User: The target is a peptidase A2 domain-containing protein from Candidatus Andersenbacteria.

Target sequence: MVKGELEDNRPYITIPIRWGGRVQDIPALIDTGFDGDVRVSHEEAKYLNLITEHVQVLEFADGSAKDVPGSIGYSEFNGVVNLVNITILDGGATIGMGFLKKFNAILTINLKQKSVTIS

Starting minibinder: MFLEYKEFLKLLPKNKKAKDVIKFLKKLIKEEKDKENLIAKKDALIIVENFESKNKEDNKDGVVYLDDEVVQFLKQMFKYLEEKDKEEKKQ

Predicted complex (target, then binder):
């Protein structure tokens, strides 16, 4: 079980993102509306020396599309190591439904107690 | 050492047997002296071993082949390490 935090009623958790023998602990928003695994900033990608590939197409509500850089990295969660697909886009680090699925996670958000847990 | 590194990178497009990759990774780990490279190779070994363990029961002949995601990760990781090693040698 990993404990997160609520910041302005938004759930955050710190996760390690790893590549090439480097690790960065990243406080990330838990966004169940994000279907991917992980989103990090360009600054975080630079620190980890992520290999940037122009593979992902991001669709917006108006039907327009934007190419964003993608990469492969890995993370450790609950003693399990898995590959994660990393979307590189500024605006705050995020984990999505793909991350939760890969780690078989149960997300619990309790607004009354102001607690966030993933198990 | 360097010959085995290039040979490992050549294997990934053709032969994706998890046990063969594990054997090469263990050999590369034994010979690695750079601290970051060592961590990267140990992490790669854990990823491949976890993949083999998870998929062992699905194969009737007991041979696990790596999927495209794991192969792509290994190619990118070892290309990165090769480029890093070349840069260090020039100094």
């Amino acid at each position: 079980m990993v404990k997160g935090e609520l910041e302005d009623n938004r759930p955050y958790i710190t996760i390690p993102i790893r590549w090439g023998g480097r690790v960065q602990d990243i406080p990330a928003l838990i966004d169940t509306g994000f279907d991917g695994d992980v989103r990090v900033s360009h600054e975080e990608a630079k620190y980890l020396n992520l290999i940037t590939e122009h593979v992902q197409v991001l669709e917006f509500a108006d039907g327009s599309a934007k190419d964003v850089p993608g990469s492969i990295g890995y993370s450790e969660f609950n003693g399990v190591v898995n590959l994660v697909n990393i979307t590189i886009l500024d605006g705050g680090a995020t984990i999505g439904m793909g991350f939760l699925k890969k780690f078989n996670a149960i997300l619990t958000i309790n607004l009354k107690q102001k607690s966030v847990t993933i198990s | 050492m360097f010959l085995e590194y290039k040979e490992f990178l050549k294997l990934l497009p053709k032969n994706k047997k998890a046990k063969d990759v594990i054997k090469f990774l263990k050999k590369l780990i034994k010979e690695e002296k750079d601290k970051e490279n060592l961590i990267a190779k140990k992490d790669a070994l854990i990823i491949v071993e976890n993949f083999e363990s998870k998929n062992k029961e699905d194969n009737k002949d007991g041979v696990v082949y790596l999927d495209d995601e794991v192969v792509q990760f290994l190619k990118q990781m070892f290309k990165y390490l090769e480029e890093k090693d070349k840069e260090e040698k020039k100094q």

Model: All structures and binding effects here are computed estimates, and only experiments could confirm them.

User: What is your verdict on the binder's A to F at position 40 with Q to M at position 72: help, hindrance or neither?

Model: A predicted help. In helix 3, A40 reaches only the target's G20, while F40 also lies against its W19 and Y74. Covering those aromatic side chains with a ring plausibly explains the gain, although the edits come together. Position 72, in helix 4, has no steady contact either way. Both edits enter the running best.

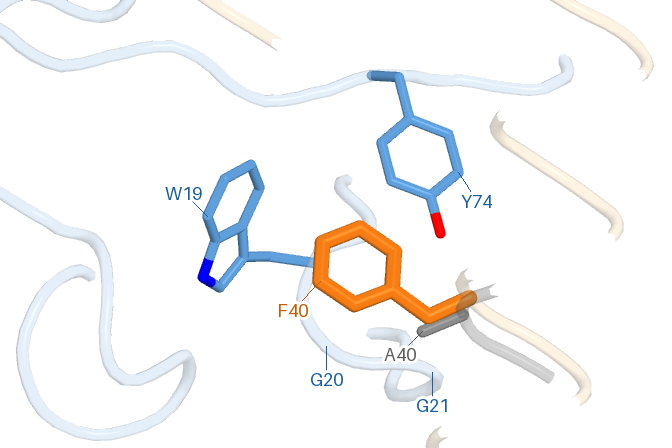
A to F at position 40 near target W19, G20 and Y74, with the old side chain gray, the new one orange and target residues blue. These views use one predicted model apiece and draw its polar contacts as dashes; only those that persist from model to model count as bonds in the text.

User: Would you expect Q to N at position 76 and M to I at position 77 to help engagement?

Model: No, they should hinder it badly. In helix 4, Q76 rests on the target's W19 and I51, and M77 grazes W19. The variant has no reliable placement, so its contacts are unknown. Shorter asparagine may fall short, and branched isoleucine may fit the helix poorly.

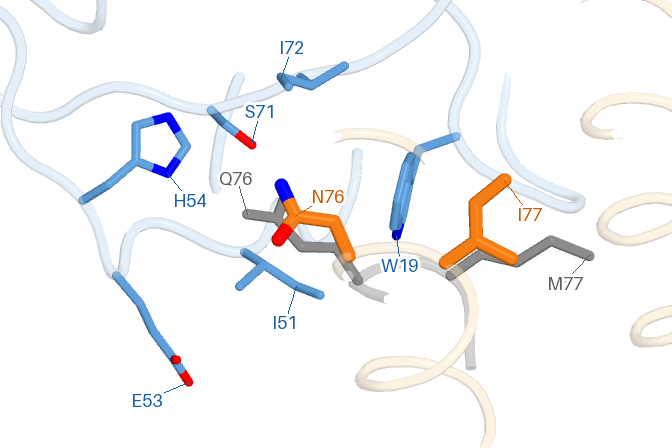
Q to N at position 76 and M to I at position 77, near target W19 and I51.

User: With I to A at position 47 and Y to M at position 80, does the variant bind more tightly than the running best?

Model: No, far less tightly by prediction. The binder's I47, in helix 3, covers target Y74, V81 and L83, while its Y80, in helix 4, meets W19, G20 and I51. No dependable complex emerges. Alanine would likely leave a hydrophobic patch uncovered.

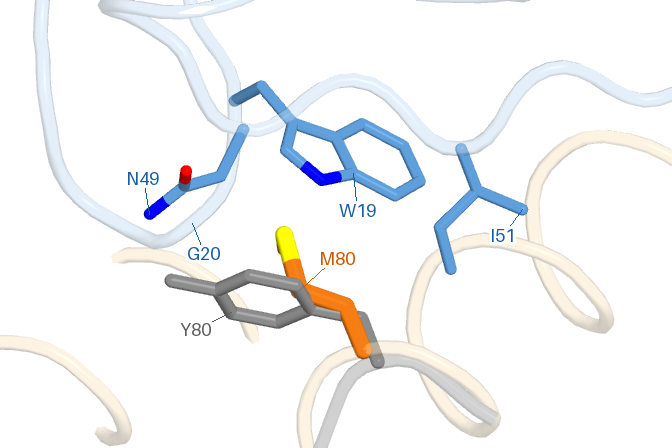
Y to M at position 80, laid onto the earlier design's pose, near target W19, G20 and I51.

User: How do you judge E to D at position 69, again with Y to M at position 80?

Model: A predicted hindrance. From helix 4, E69 touches target L83, hydrogen-bonds to N85 and forms a salt bridge with K102. The shorter D69 only brushes target I72 and L83. M80 keeps W19 and G20, trading I51 for N49. Since this variant still docks, alanine at 47 looks like the previous round's bigger problem.

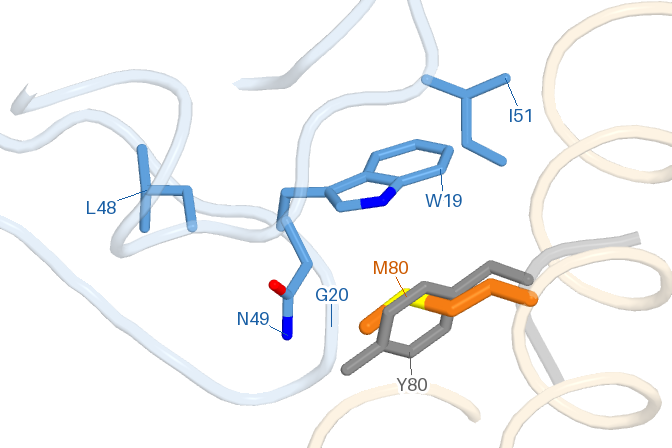
Y to M at position 80 beside target W19, G20, N49 and I51.

User: Should D to N at position 43 and Y to K at position 65 help the binder engage?

Model: Yes, they should help. In helix 3, N43 gives up the aspartate's hydrogen bond to target Y74 but packs against both Y74 and V81. The binder's E36 also gains target G21, and its I47 gains N82. A neutral amide may settle more easily on this hydrophobic surface. Loop position 65 makes no lasting contact before or after, yet could contribute indirectly. Both edits join the running best.

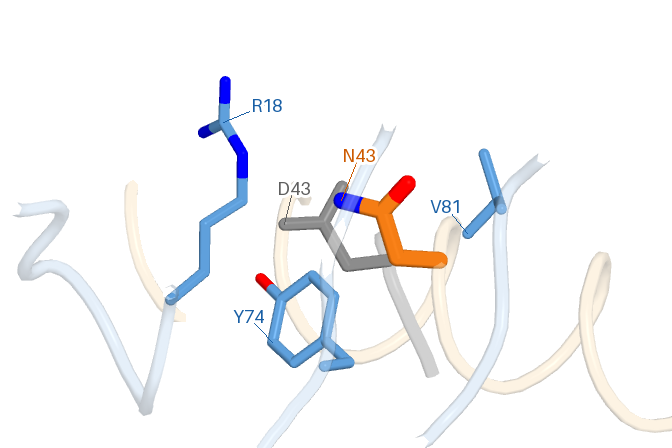
D to N at position 43 near target R18, Y74 and V81.

User: Do K to E at position 79 and Y to F at position 80 give tighter binding than the running best?

Model: No, the prediction is weaker binding. The binder's K79, in helix 4, forms a salt bridge with target E53, and E79 replaces that attraction with two neighboring negative charges. F80 keeps the tyrosine's contacts with target W19 and G20, so the charge reversal is the likelier cause.

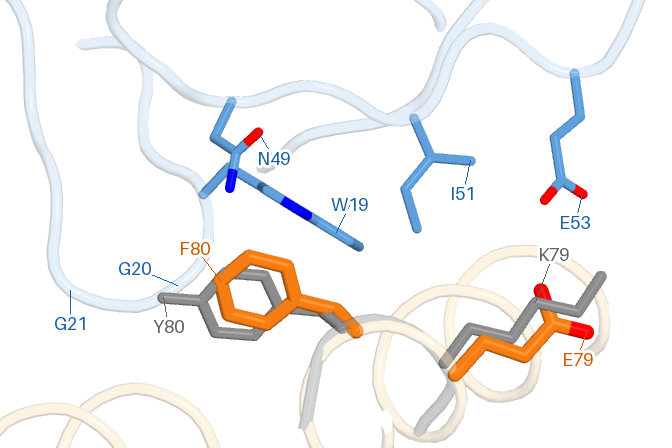
Y to F at position 80 and K to E at position 79, near target W19, G20 and E53.

User: Are I to L at position 46 and F to L at position 73 a help, a hindrance or neither?

Model: A major hindrance, as modelled. The binder's I46, in helix 3, touches target V81, and F73, in helix 4, sits among W19, I72, Y74 and L83. The variant finds no convincing position. Leucine may be unable to fill the ring's space, though either edit could matter.

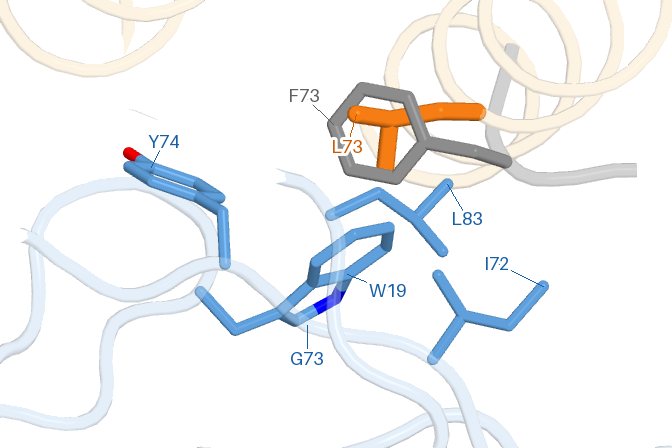
F to L at position 73 among target W19, I72, Y74 and L83.

User: Would you expect better engagement from F to Y at position 40 and Q to N at position 76?

Model: No, it should be much poorer, with no trustworthy docking. F40 covers target W19, G20 and Y74, where an added hydroxyl may be hard to accommodate. Q76 spans target W19, I51 and I72. Asparagine there also appears in the second round's large drop, so tyrosine cannot be blamed alone.

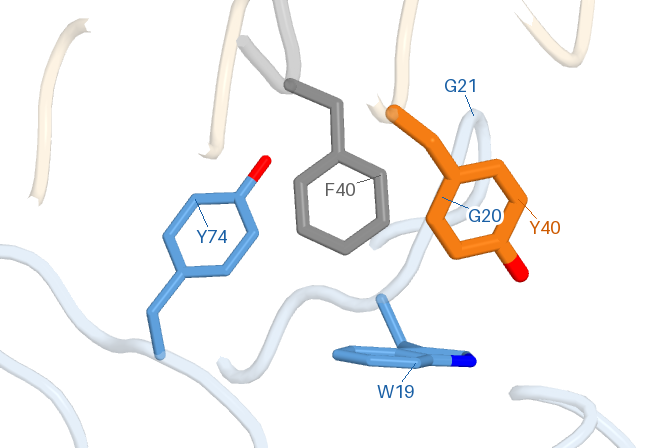
F to Y at position 40 near target W19, G20 and Y74.

User: Is binding tighter with E to V at position 69 and K to N at position 79?

Model: No, it is predicted to be far weaker, and the placement becomes uncertain. Valine cannot reproduce E69's bonds to target N85 and K102, and asparagine lacks K79's charge for pairing with target E53. Removing both salt bridges probably costs too much.

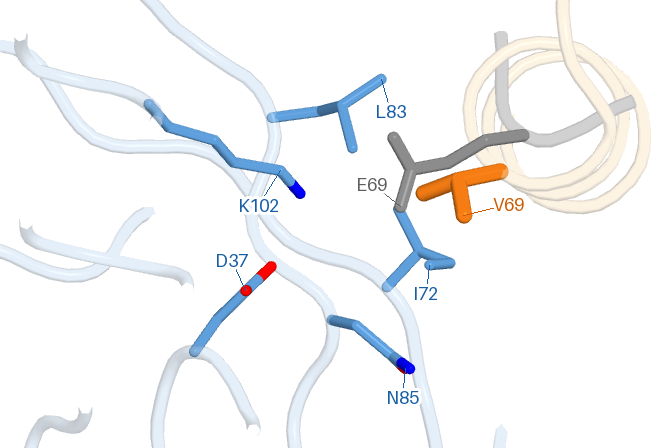
E to V at position 69 near target D37, L83, N85 and K102.

User: What is your verdict on E to N at position 36 with Y to K at position 80?

Model: A large predicted hindrance. The binder's E36, in helix 3, leans on target G21, and Y80 on W19 and G20. No clear binding arrangement remains. Lysine may be a poor substitute for a flat ring against tryptophan, but its effect is not isolated.

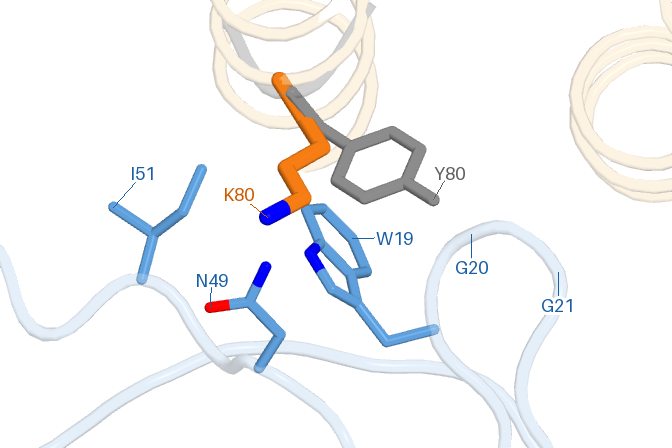
Y to K at position 80 near target W19, G20 and G21.

User: Should E to N at position 69 and Q to I at position 76 aid engagement?

Model: No, they should hinder it. N69 keeps the hydrogen bond to target N85 but loses L83 and K102. I76 retains target W19 and I72 while exchanging I51 for E53, and the binder's K79 loses its salt bridge to E53. New contacts from binder M72 to target E53 and I72 apparently do not compensate.

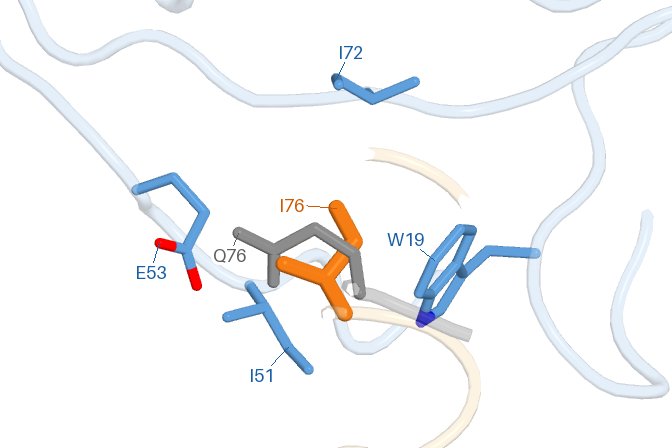
Q to I at position 76 near target W19, I51, E53 and I72.

User: Does the variant with F to A at position 40 and Q to S at position 76 bind more tightly?

Model: No, the computed binding is much looser. A40 keeps only target G20, giving up W19 and Y74. S76 still touches W19 and hydrogen-bonds to E53, but loses I51 and I72. The binder's K79 salt bridge also goes. Small side chains seem to leave too much hydrophobic surface bare.

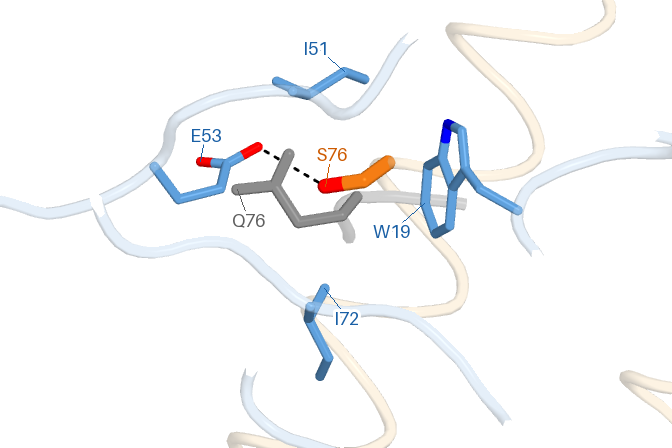
Q to S at position 76 near target W19, I51, E53 and I72.

User: How would you rate F to T at position 73 with Y to Q at position 80?

Model: A severe hindrance in the prediction, which cannot place the binder with confidence. Both original rings press on target W19, and F73 also reaches I72, Y74 and L83. Two smaller, polar replacements probably remove much of the nonpolar packing.

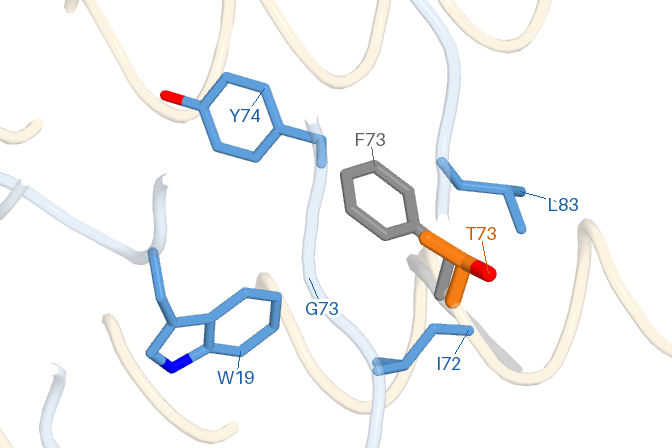
F to T at position 73, laid onto the earlier design's pose, among target W19, I72, Y74 and L83.

User: Would you expect I to V at position 47 and M to Q at position 72 to help?

Model: No, they should hinder engagement greatly. One carbon shorter, V47 keeps target N82 and L83 but loses Y74 and V81, despite a new hydrogen bond from binder N50 to V81's backbone. The binder's position 72 only skims target I72 either way, which points toward the valine without proving it.

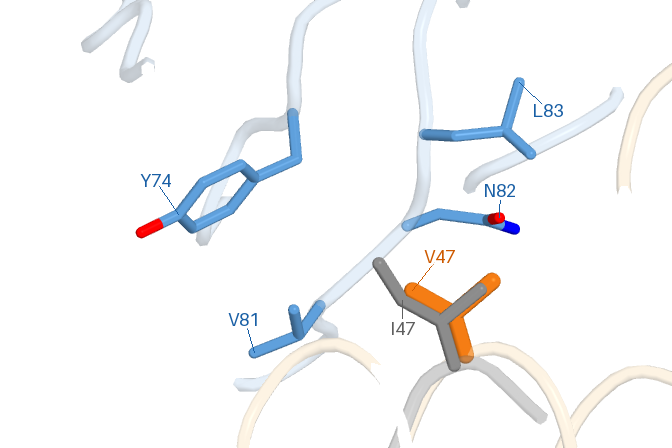
I to V at position 47 beside target Y74, V81, N82 and L83.

User: Do I to L at position 47 and M to I at position 77 tighten binding?

Model: No, they are expected to weaken it sharply, leaving no well-defined complex. Leucine matches I47 in size but branches differently, so it may fit target Y74, V81, N82 and L83 poorly. M77 hardly meets target W19, yet isoleucine there also features in the second round and remains a suspect.

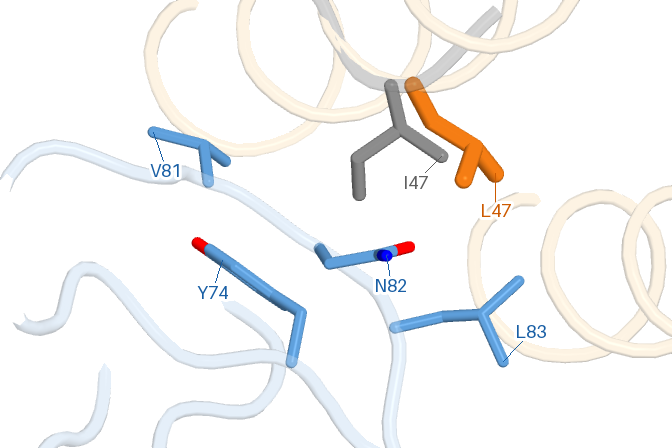
I to L at position 47, laid onto the earlier design's pose, beside target Y74, V81, N82 and L83.

User: Help, hindrance or neither: E to L at position 36 and F to Q at position 40?

Model: A strong predicted hindrance, with the docking left unresolved. E36 touches only target G21, whereas F40 covers W19, G20 and Y74. Exchanging that ring for a polar, flexible amide seems the larger loss.

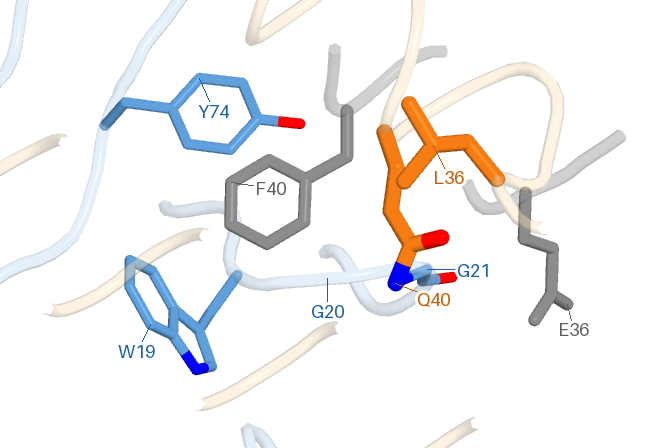
F to Q at position 40 and E to L at position 36, laid onto the earlier design's pose, near target W19, G20, G21 and Y74.

User: Should I to N at position 47 and F to Y at position 73 improve engagement?

Model: No, they should impair it heavily, and no credible pose results. I47 and F73 both pack against target Y74 and L83. Each edit brings a polar group into that hydrophobic area, where it may lack a hydrogen-bond partner.

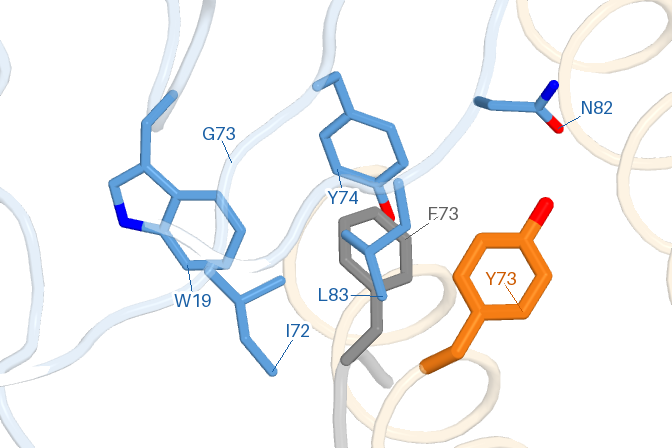
F to Y at position 73 among target W19, I72, Y74 and L83.

User: With N to W at position 43 and E to L at position 69, is binding tighter than for the running best?

Model: No, far weaker by prediction. W43 adds target R18 to Y74 and V81. L69 packs on target I72 and L83 but cannot bond to N85 or K102. Binder K54 gains a hydrogen bond to target N82, while binder I46, I47 and Q76 lose V81, N82 and I72 respectively. The added bulk may disturb neighboring packing.

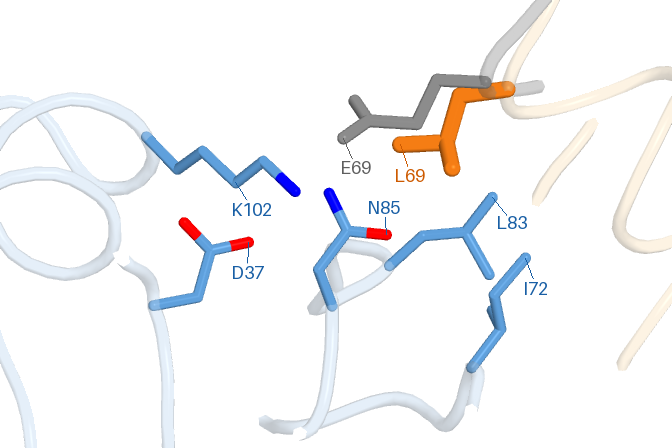
E to L at position 69 near target I72, L83, N85 and K102.

User: What is your verdict on F to M at position 40 with I to T at position 47?

Model: A large hindrance, as computed, with no secure placement. F40 and I47 both contact target Y74. Methionine lacks the flat ring and threonine is smaller and more polar than isoleucine, so both contacts may suffer.

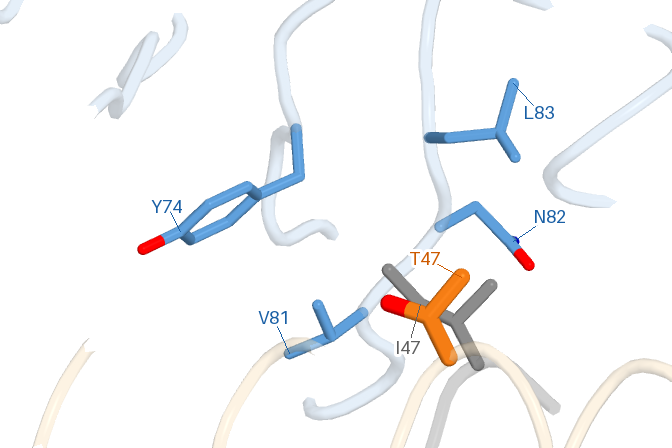
I to T at position 47 beside target Y74, V81, N82 and L83.

User: Which design comes out best overall?

Model: The one from the fifth round, carrying F40, M72, N43 and K65. It is predicted to bind far better than the start, with a confidently modelled interface.

Final sequence: MFLEYKEFLKLLPKNKKAKDVIKFLKKLIKEEKDKENLIFKKNALIIVENFESKNKEDNKDGVVKLDDEVVMFLKQMFKYLEEKDKEEKKQ

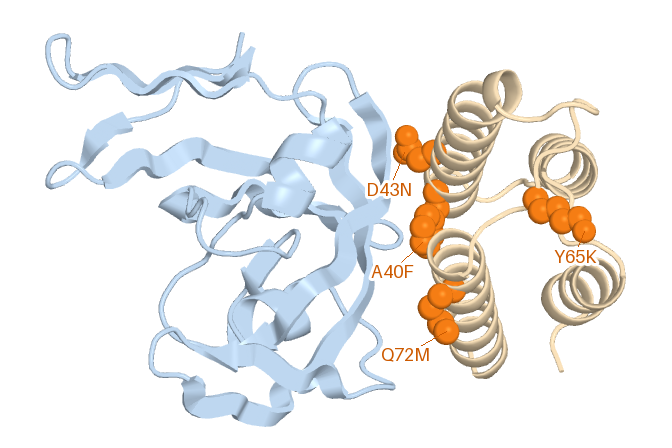
The final complex, with the target pale blue, the binder pale orange and side chains that differ from the start as orange spheres.

User: What does this target want from a binder?

Model: The predictions favor close hydrophobic packing from helices 3 and 4 over the target's W19, I72, Y74, V81 and L83. On the binder, that means phenylalanine at 40 and 73, isoleucine at 46 and 47, and a ring at 80 against target W19 and G20. Neutral asparagine suits 43, and glutamine at 76 reaches target W19, I51 and I72.

They also favor two charge pairs: binder K79 with target E53, and binder E69 with target K102. Every variant replacing E69 fares worse, even though it sits near the target's negative D37.

The predictions argue against shrinking the packing residues, making them polar or removing those salt bridges. Even similar side chains at 47 and 73 accompany large losses. Because every round pairs two edits, these preferences for individual positions remain inferences.